The target is Immunity protein 10 from Streptosporangiaceae, or possibly one domain of it: MVVRAANRDEDDELIMLGMAEYEDGSGNSLIFIVSREGEQDVELEMDAYCIVRETQATTYGGVTACELASGRLTVHFTEEAAGELDVRPVLRMDLQLDDRGVGLVRSGLREILSSGCRDERPRLSGL

The starting design is a 93-residue minibinder: SKELSEEEKEEFIEALKKQARADIREIVKEGSSREIIKSLRKEMRKDIDKLKKEGISPKMIRSFLKDVYFPVQAIFIRQNMFGDSSISLEDLQ

This is the structural model for those sequences.
Amino acid sequence: MVVRAANRDEDDELIMLGMAEYEDGSGNSLIFIVSREGEQDVELEMDAYCIVRETQATTYGGVTACELASGRLTVHFTEEAAGELDVRPVLRMDLQLDDRGVGLVRSGLREILSSGCRDERPRLSGL
Amino acid sequence: SKELSEEEKEEFIEALKKQARADIREIVKEGSSREIIKSLRKEMRKDIDKLKKEGISPKMIRSFLKDVYFPVQAIFIRQNMFGDSSISLEDLQ
Repeated sequence: MVVRAANRDEDDELIMLGMAEYEDGSGNSLIFIVSREGEQDVELEMDAYCIVRETQATTYGGVTACELASGRLTVHFTEEAAGELDVRPVLRMDLQLDDRGVGLVRSGLREILSSGCRDERPRLSGL
Repeated sequence: SKELSEEEKEEFIEALKKQARADIREIVKEGSSREIIKSLRKEMRKDIDKLKKEGISPKMIRSFLKDVYFPVQAIFIRQNMFGDSSISLEDLQ
């Protein structure tokens, strides 16, 4: 997946990081969301970050590792999360972004993927 | 003692889906994408509470959410992040 656009949006309730193939948000996209508080529900397995695709496919949690090196972002999923998102268990994204855009991705993923319960905390490298 | 039968639980779920879709149609008519996302999440939590009170299993509650809330939430999250040129109310199920 080639990433040519990234945006971070946040307020007192939500942190969101989006990555997309094109600057208008068209094409393939992957968006990470976490609630700062309140709407977490352990019974429903909704006590972690949320991931959304351009197809509307949605999963909660399920990242096992996330690596950023040399402008390439690699996200590893559980088989269940990969199935829910309809992606391969290892998703590689080429970040065709300037330094500011890469910085948004790095900081956003670090913050979002570090939240949630222990079982939802992936191994992070380069973030 | 008034626990619903499995058939009554299924009927409750289907009625709640219908109500939720009507409420969603009203929610998405006004406000920014961010305001719509927050309203959807608030309404979703209310429906989760209703389902829990009726003894609906977590698996069935997640199935309800995947049917009713996850698609529309995804659309407005994407619009919030990137500004969508093609989302319309007819695209909502």

The binder's second and third helices lie against target strands that expose hydrophobic residues, including Leu14, Met16, Ile31, Ile33 and Tyr60. The target's Leu44 and Met46 extend this surface, and acidic residues such as Asp9, Asp11 and Glu13 border it. All structures and effects on binding described here come from computational prediction, not from experiment. Each step mutates the working design, meaning the best one so far.

What does K38Y/I75Y do to the starting design?

It is predicted to impair binding and is dropped. Binder Lys38, in helix 2, forms salt bridges with target Asp11 and Glu13, whereas tyrosine only rests against Glu13. In helix 3, Tyr75 keeps little of Ile75's contact with target Gln56. Lost charge pairing is a plausible cause, though either mutation could contribute.

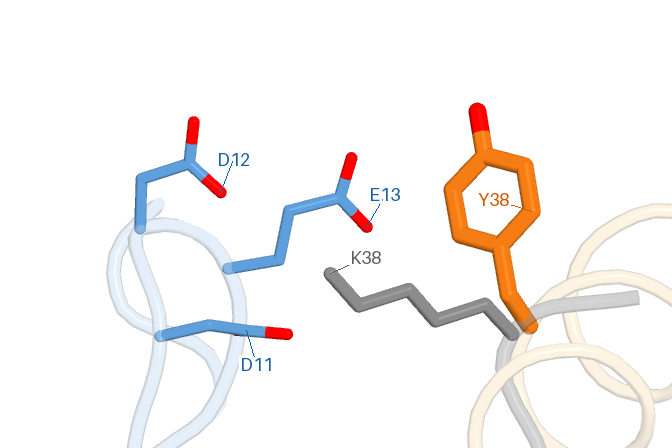
K38Y is shown near target Asp11, Asp12 and Glu13, with the old side chain gray, the new one orange and target residues blue. Throughout, dashed lines are the polar contacts of just the one model drawn; the text counts only contacts that most of the models share.

How does R34Q/L65E fare?

This step is predicted to impair binding severely, so the starting design stays. Binder Arg34, in helix 2, pairs with target Asp9 and Asp11, while glutamine finds no lasting partner. In helix 3, Glu65 keeps leucine's contact with target Met46 and hydrogen-bonds to target Tyr60, but placing a charge on this hydrophobic patch probably costs more than the bond returns.

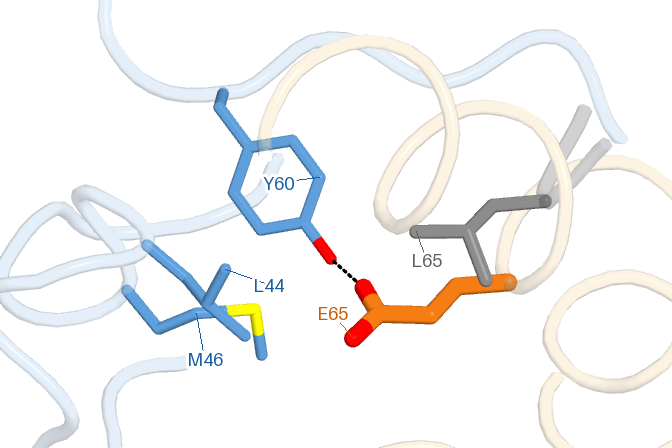
L65E is shown with target Leu44, Met46 and Tyr60.

What happens with R41T/I75Y?

The pair is predicted to impair binding greatly and is discarded. From helix 2, binder Arg41 lies against target Leu14 and forms a salt bridge with target Glu39. Threonine appears too short to reach either. Binder Tyr75 again only grazes target Gln56, so it may share the blame.

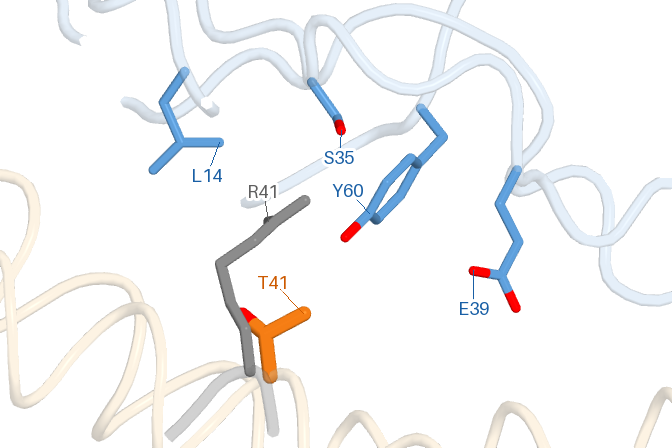
R41T is shown with target Leu14, Ser35, Glu39 and Tyr60.

And with R41Y/L65N?

These mutations are also predicted to impair binding, and neither is kept. Binder Tyr41 spreads across target Leu14, Ile33, Ser35 and Tyr60 but gives up the salt bridge to Glu39. Binder Asn65, more polar than leucine, almost loses touch with target Met46. The new aromatic packing seemingly cannot offset those losses.

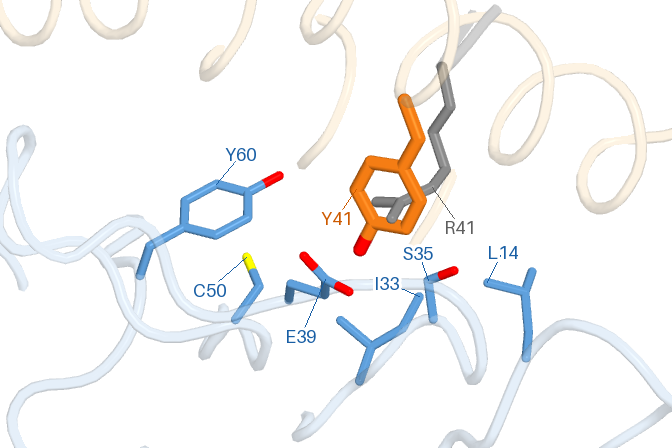
R41Y is shown among target Leu14, Ile33, Ser35, Glu39, Cys50 and Tyr60.

What is the effect of I48F/I77N?

It is predicted to impair binding sharply and is rejected. In helix 2, binder Phe48 retains isoleucine's contact with target Leu44 and adds one with Asp41. In helix 3, Ile77 sits on target Ile31 and Ile33, while asparagine meets Met16 and Ile33. Burying a polar amide among these nonpolar side chains is a likely penalty, although binder Lys66 also loses its salt bridge to target Glu84.

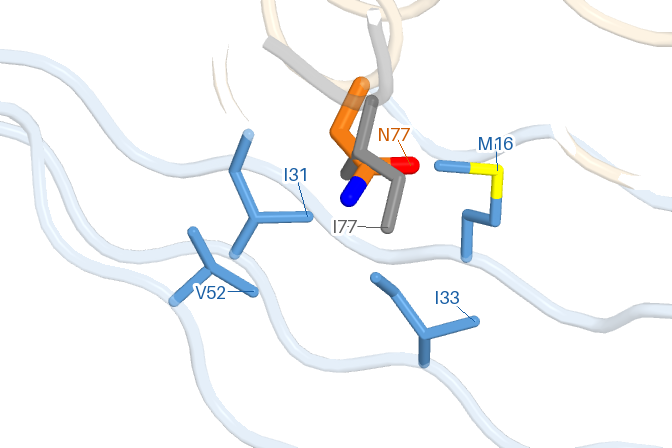
I77N is shown with target Met16, Ile31, Ile33 and Val52.

Where does R34F/E90D lead?

This step is predicted to improve binding and gives the new working design. Binder Phe34 trades arginine's salt bridges for packing against target Asp9, Glu10, Asp11, Leu14 and Met16. Binder loop position 90 has no stable contact before or after, so the ring is the likelier contributor, though it is not tested alone. The salt bridges seem dispensable when packing replaces them, which glutamine does not provide.

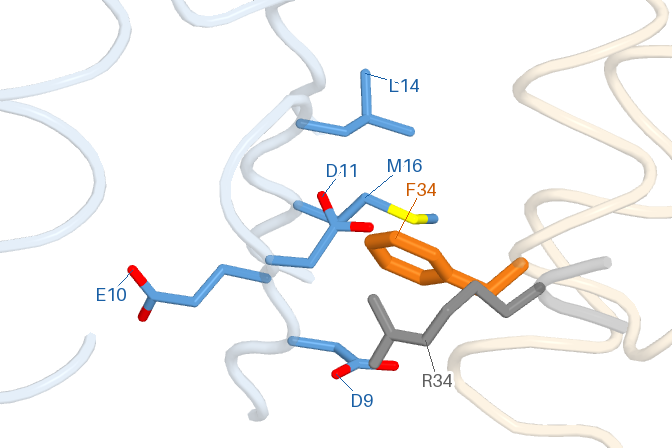
R34F is shown with target Asp9, Glu10, Asp11, Leu14 and Met16.

How does I37Y/I61M compare with this working design?

Predicted binding is about the same, so the pair is not adopted. In helix 2, binder Tyr37 extends isoleucine's contact with target Met16 to Leu14 and Ile33. In helix 3, Met61 touches target Leu44 as Ile61 does. Losses elsewhere, including binder Arg41's hydrogen bond to target Ser35, may cancel the extra packing.

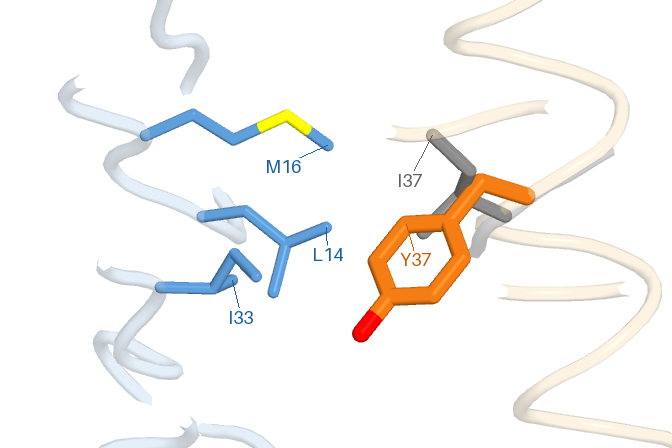
I37Y is shown with target Leu14, Met16 and Ile33.

What comes of R62L/D90Q?

Binding is predicted to change little, and the working design stands. Binder Arg62, in helix 3, hydrogen-bonds to the backbone of target Leu44. Leucine instead nestles against target Leu44 and Met46, apparently an even exchange of polar for hydrophobic contact. Binder position 90 remains unengaged.

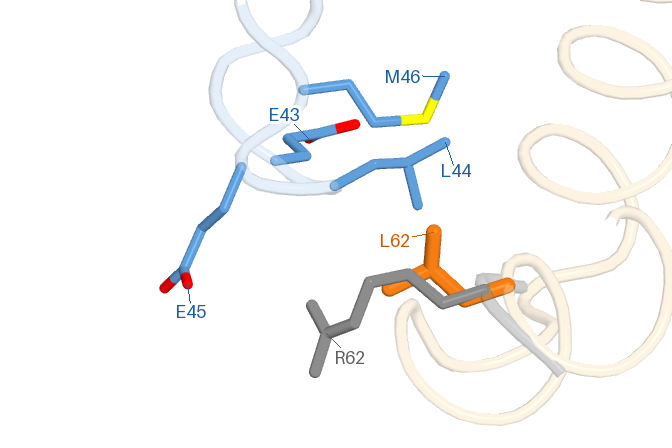
R62L is shown with target Glu43, Leu44, Glu45 and Met46.

What about F70Y/L89S?

It leaves predicted binding essentially unchanged and is set aside. Either ring at binder position 70, in helix 3, lies against target Thr58 and Tyr60, and the added hydroxyl gains no hydrogen bond to the target. Binder loop position 89 makes no lasting contact as leucine or serine.

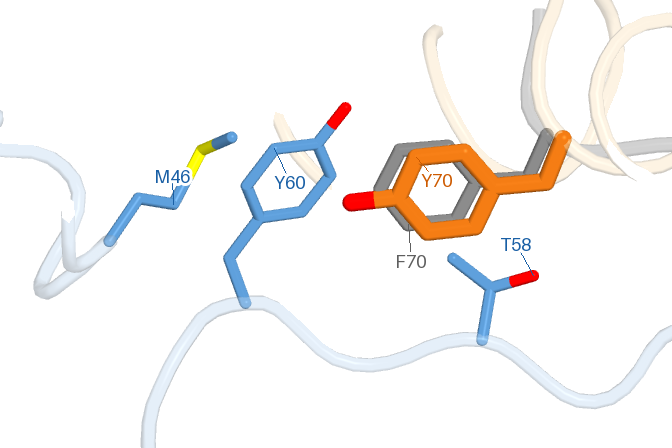
F70Y is shown with target Met46, Thr58 and Tyr60.

How does the design respond to M44V/N80F?

Together they are predicted to impair binding severely, and both are dropped. Binder Asn80, in helix 3, hydrogen-bonds to target Asp9 and touches Met16. Phenylalanine touches both but cannot make the bond, and nearby binder Arg78 loses its hydrogen bonds to the target too. Binder position 44, in helix 2, only brushes target Tyr60 either way, which makes the bulky ring the stronger suspect.

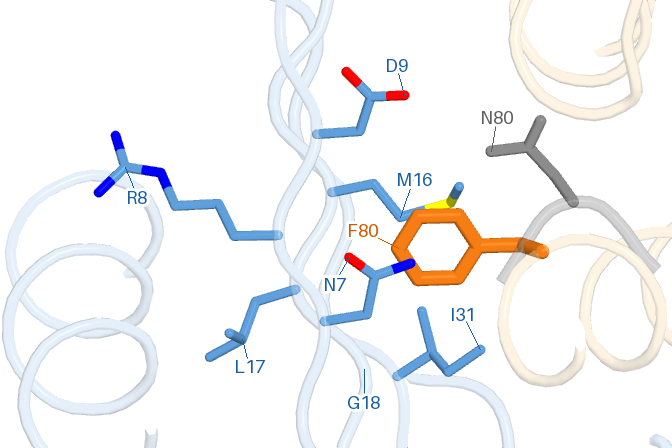
N80F is shown with target residues including Asn7, Asp9, Met16 and Ile31.

What does I61F/A74L do?

It is predicted to impair binding and is not carried forward. Binder Phe61 loses the contact with target Leu44 that both isoleucine and methionine make, while Leu74, also in helix 3, meets target Gln56 as alanine does. Binder Lys52 and Arg62 lose polar links to target Asp41 and Leu44, respectively, suggesting that the ring unsettles this end of the interface.

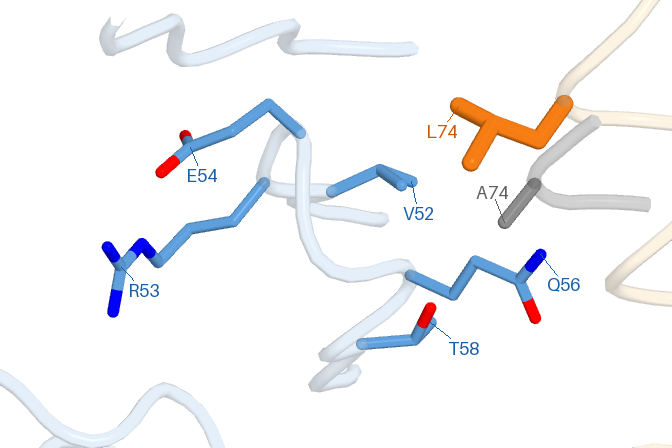
A74L is shown with target Val52, Arg53, Glu54, Gln56 and Thr58.

How does R78I/S85D turn out?

Predicted binding holds about level, so the working design stays. Binder Ile78 gives up arginine's hydrogen bonds to target Ser29 and the Gly25 backbone, but adds target Val52 and Gln56 to its packing partners, Ile31 and Glu54. That may compensate. In the binder's loop, Asp85 loses only serine's faint contact with target Asp24.

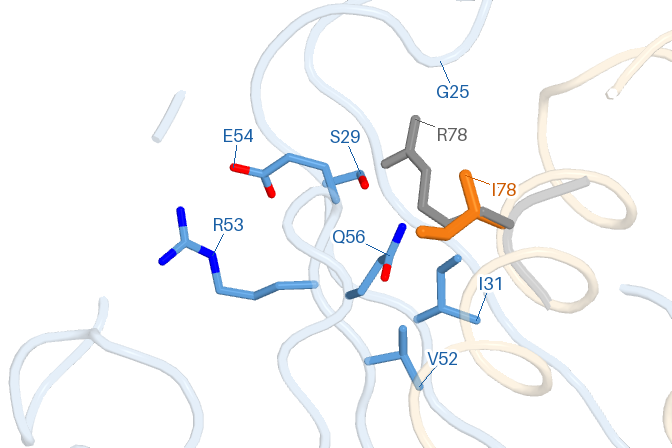
R78I is shown with target residues including Gly25, Ser29, Ile31, Val52, Glu54 and Gln56.

What follows from I77A/S86G?

The pair is predicted to improve binding and joins the working design. Binder Ile77 touches target Met16, Ile31 and Ile33, whereas alanine reaches only Ile31, and loop position 86 has no stable contact either way. These local contacts do not explain the gain. A smaller, still nonpolar residue may let the helices settle differently, since binder Ile37 now meets target Leu14, binder Met44 meets target Tyr60, and binder Lys42 pairs with target Glu13. Glycine's flexibility could also contribute.

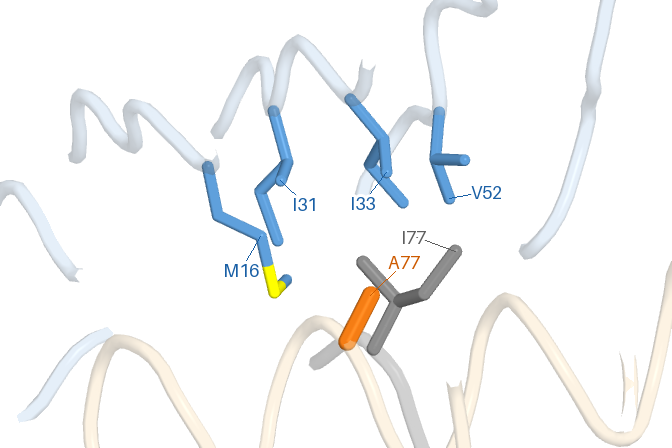
I77A is shown with target Met16, Ile31, Ile33 and Val52.

What happens when R62K/D84Y is added?

No clear change in binding is predicted, and neither mutation is retained. Binder Lys62 preserves the hydrogen bond to target Leu44's backbone and leans on Leu44 and Met46. In the binder's loop, Tyr84 reaches target Asp24, Gly25 and Ser26, where aspartate has no steady partner. Contacts lost between helix 2 and target Leu14 and Tyr60 may offset these additions.

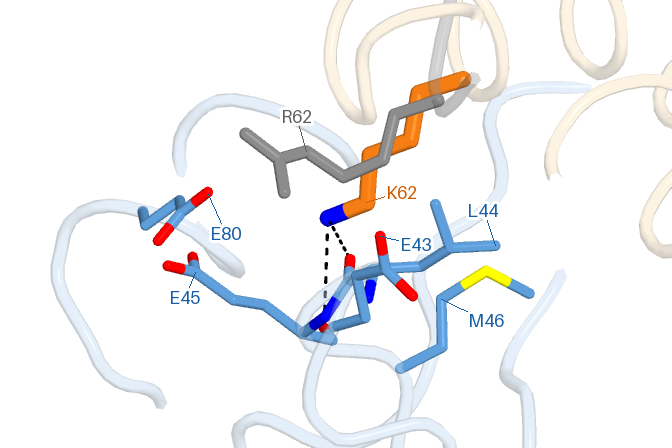
R62K is shown with target Glu43, Leu44, Glu45, Met46 and Glu80.

And E10L/D84Y?

This step also leaves predicted binding much as it is and is passed over. Binder position 10, in helix 1, does not engage the target as either residue. Binder Tyr84 again meets target Asp24, Gly25 and Ser26, and helix 2 again sheds contacts with target Leu14 and Tyr60, so the same trade may be at work.

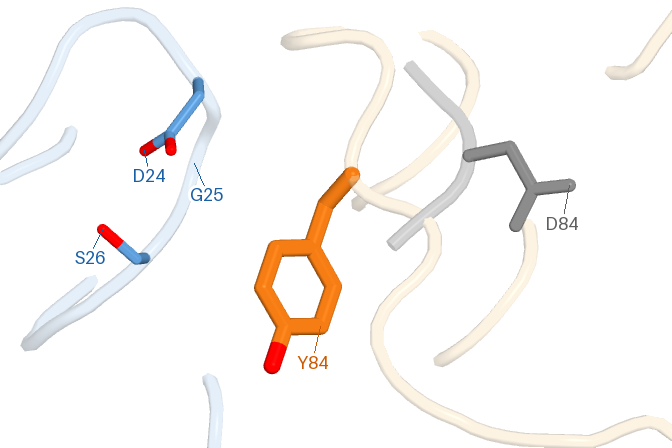
D84Y is shown with target Asp24, Gly25 and Ser26.

How does R62K/I87E perform?

It is predicted to be roughly neutral for binding and is not kept. Binder Lys62 repeats its contacts with target Leu44 and Met46 and adds a salt bridge to target Glu80. Binder loop position 87, previously unengaged, just skims target Gln56. The contacts do not reveal why the added salt bridge brings no benefit.

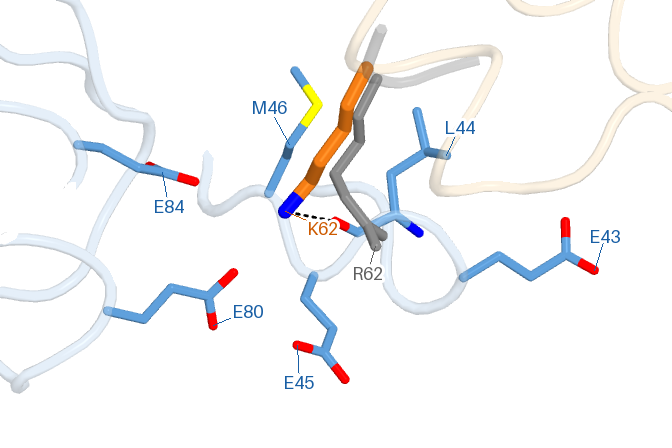
R62K is shown with target residues including Leu44, Met46, Glu80 and Glu84.

Which design is best overall?

It carries R34F/I77A/S86G/E90D, has a confidently modelled interface and is predicted to bind better than the start: SKELSEEEKEEFIEALKKQARADIREIVKEGSSFEIIKSLRKEMRKDIDKLKKEGISPKMIRSFLKDVYFPVQAIFARQNMFGDSGISLDDLQ

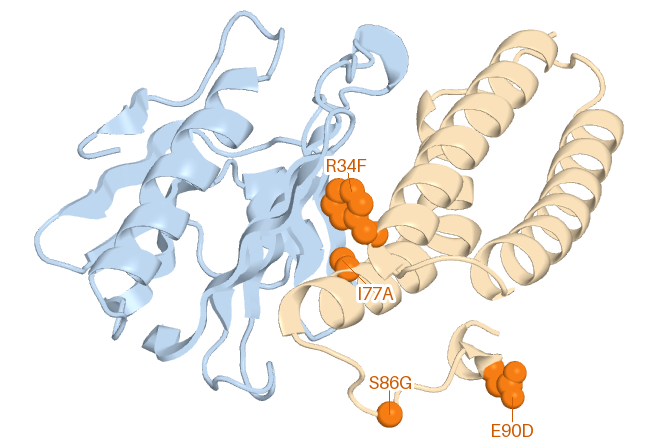
The final complex shows the target in pale blue, the binder in pale orange and the side chains changed from the start as orange spheres.

What does this target want from a binder?

The predictions favor nonpolar packing on its strands with polar partners around them, though paired mutations make each position's role an inference. On the binder, that means an aromatic ring at 34, a small nonpolar residue at 77, a long arginine at 41, lysine at 38 facing target Asp11 and Glu13, and asparagine at 80 bonding to target Asp9. Binder Ile61 and Leu65 supply aliphatic cover for target Leu44 and Met46, and position 70 accepts phenylalanine or tyrosine. Binder Met81 and Phe82 also pack broadly, but are never varied.

Binder positions 37, 62 and 78 tolerate the alternatives tried, and extra loop contact at 84 brings no predicted gain. The predictions disfavor designs with polar residues at 65 or 77, phenylalanine at 61 or 80, tyrosine at 75, or salt bridges removed with nothing to replace them.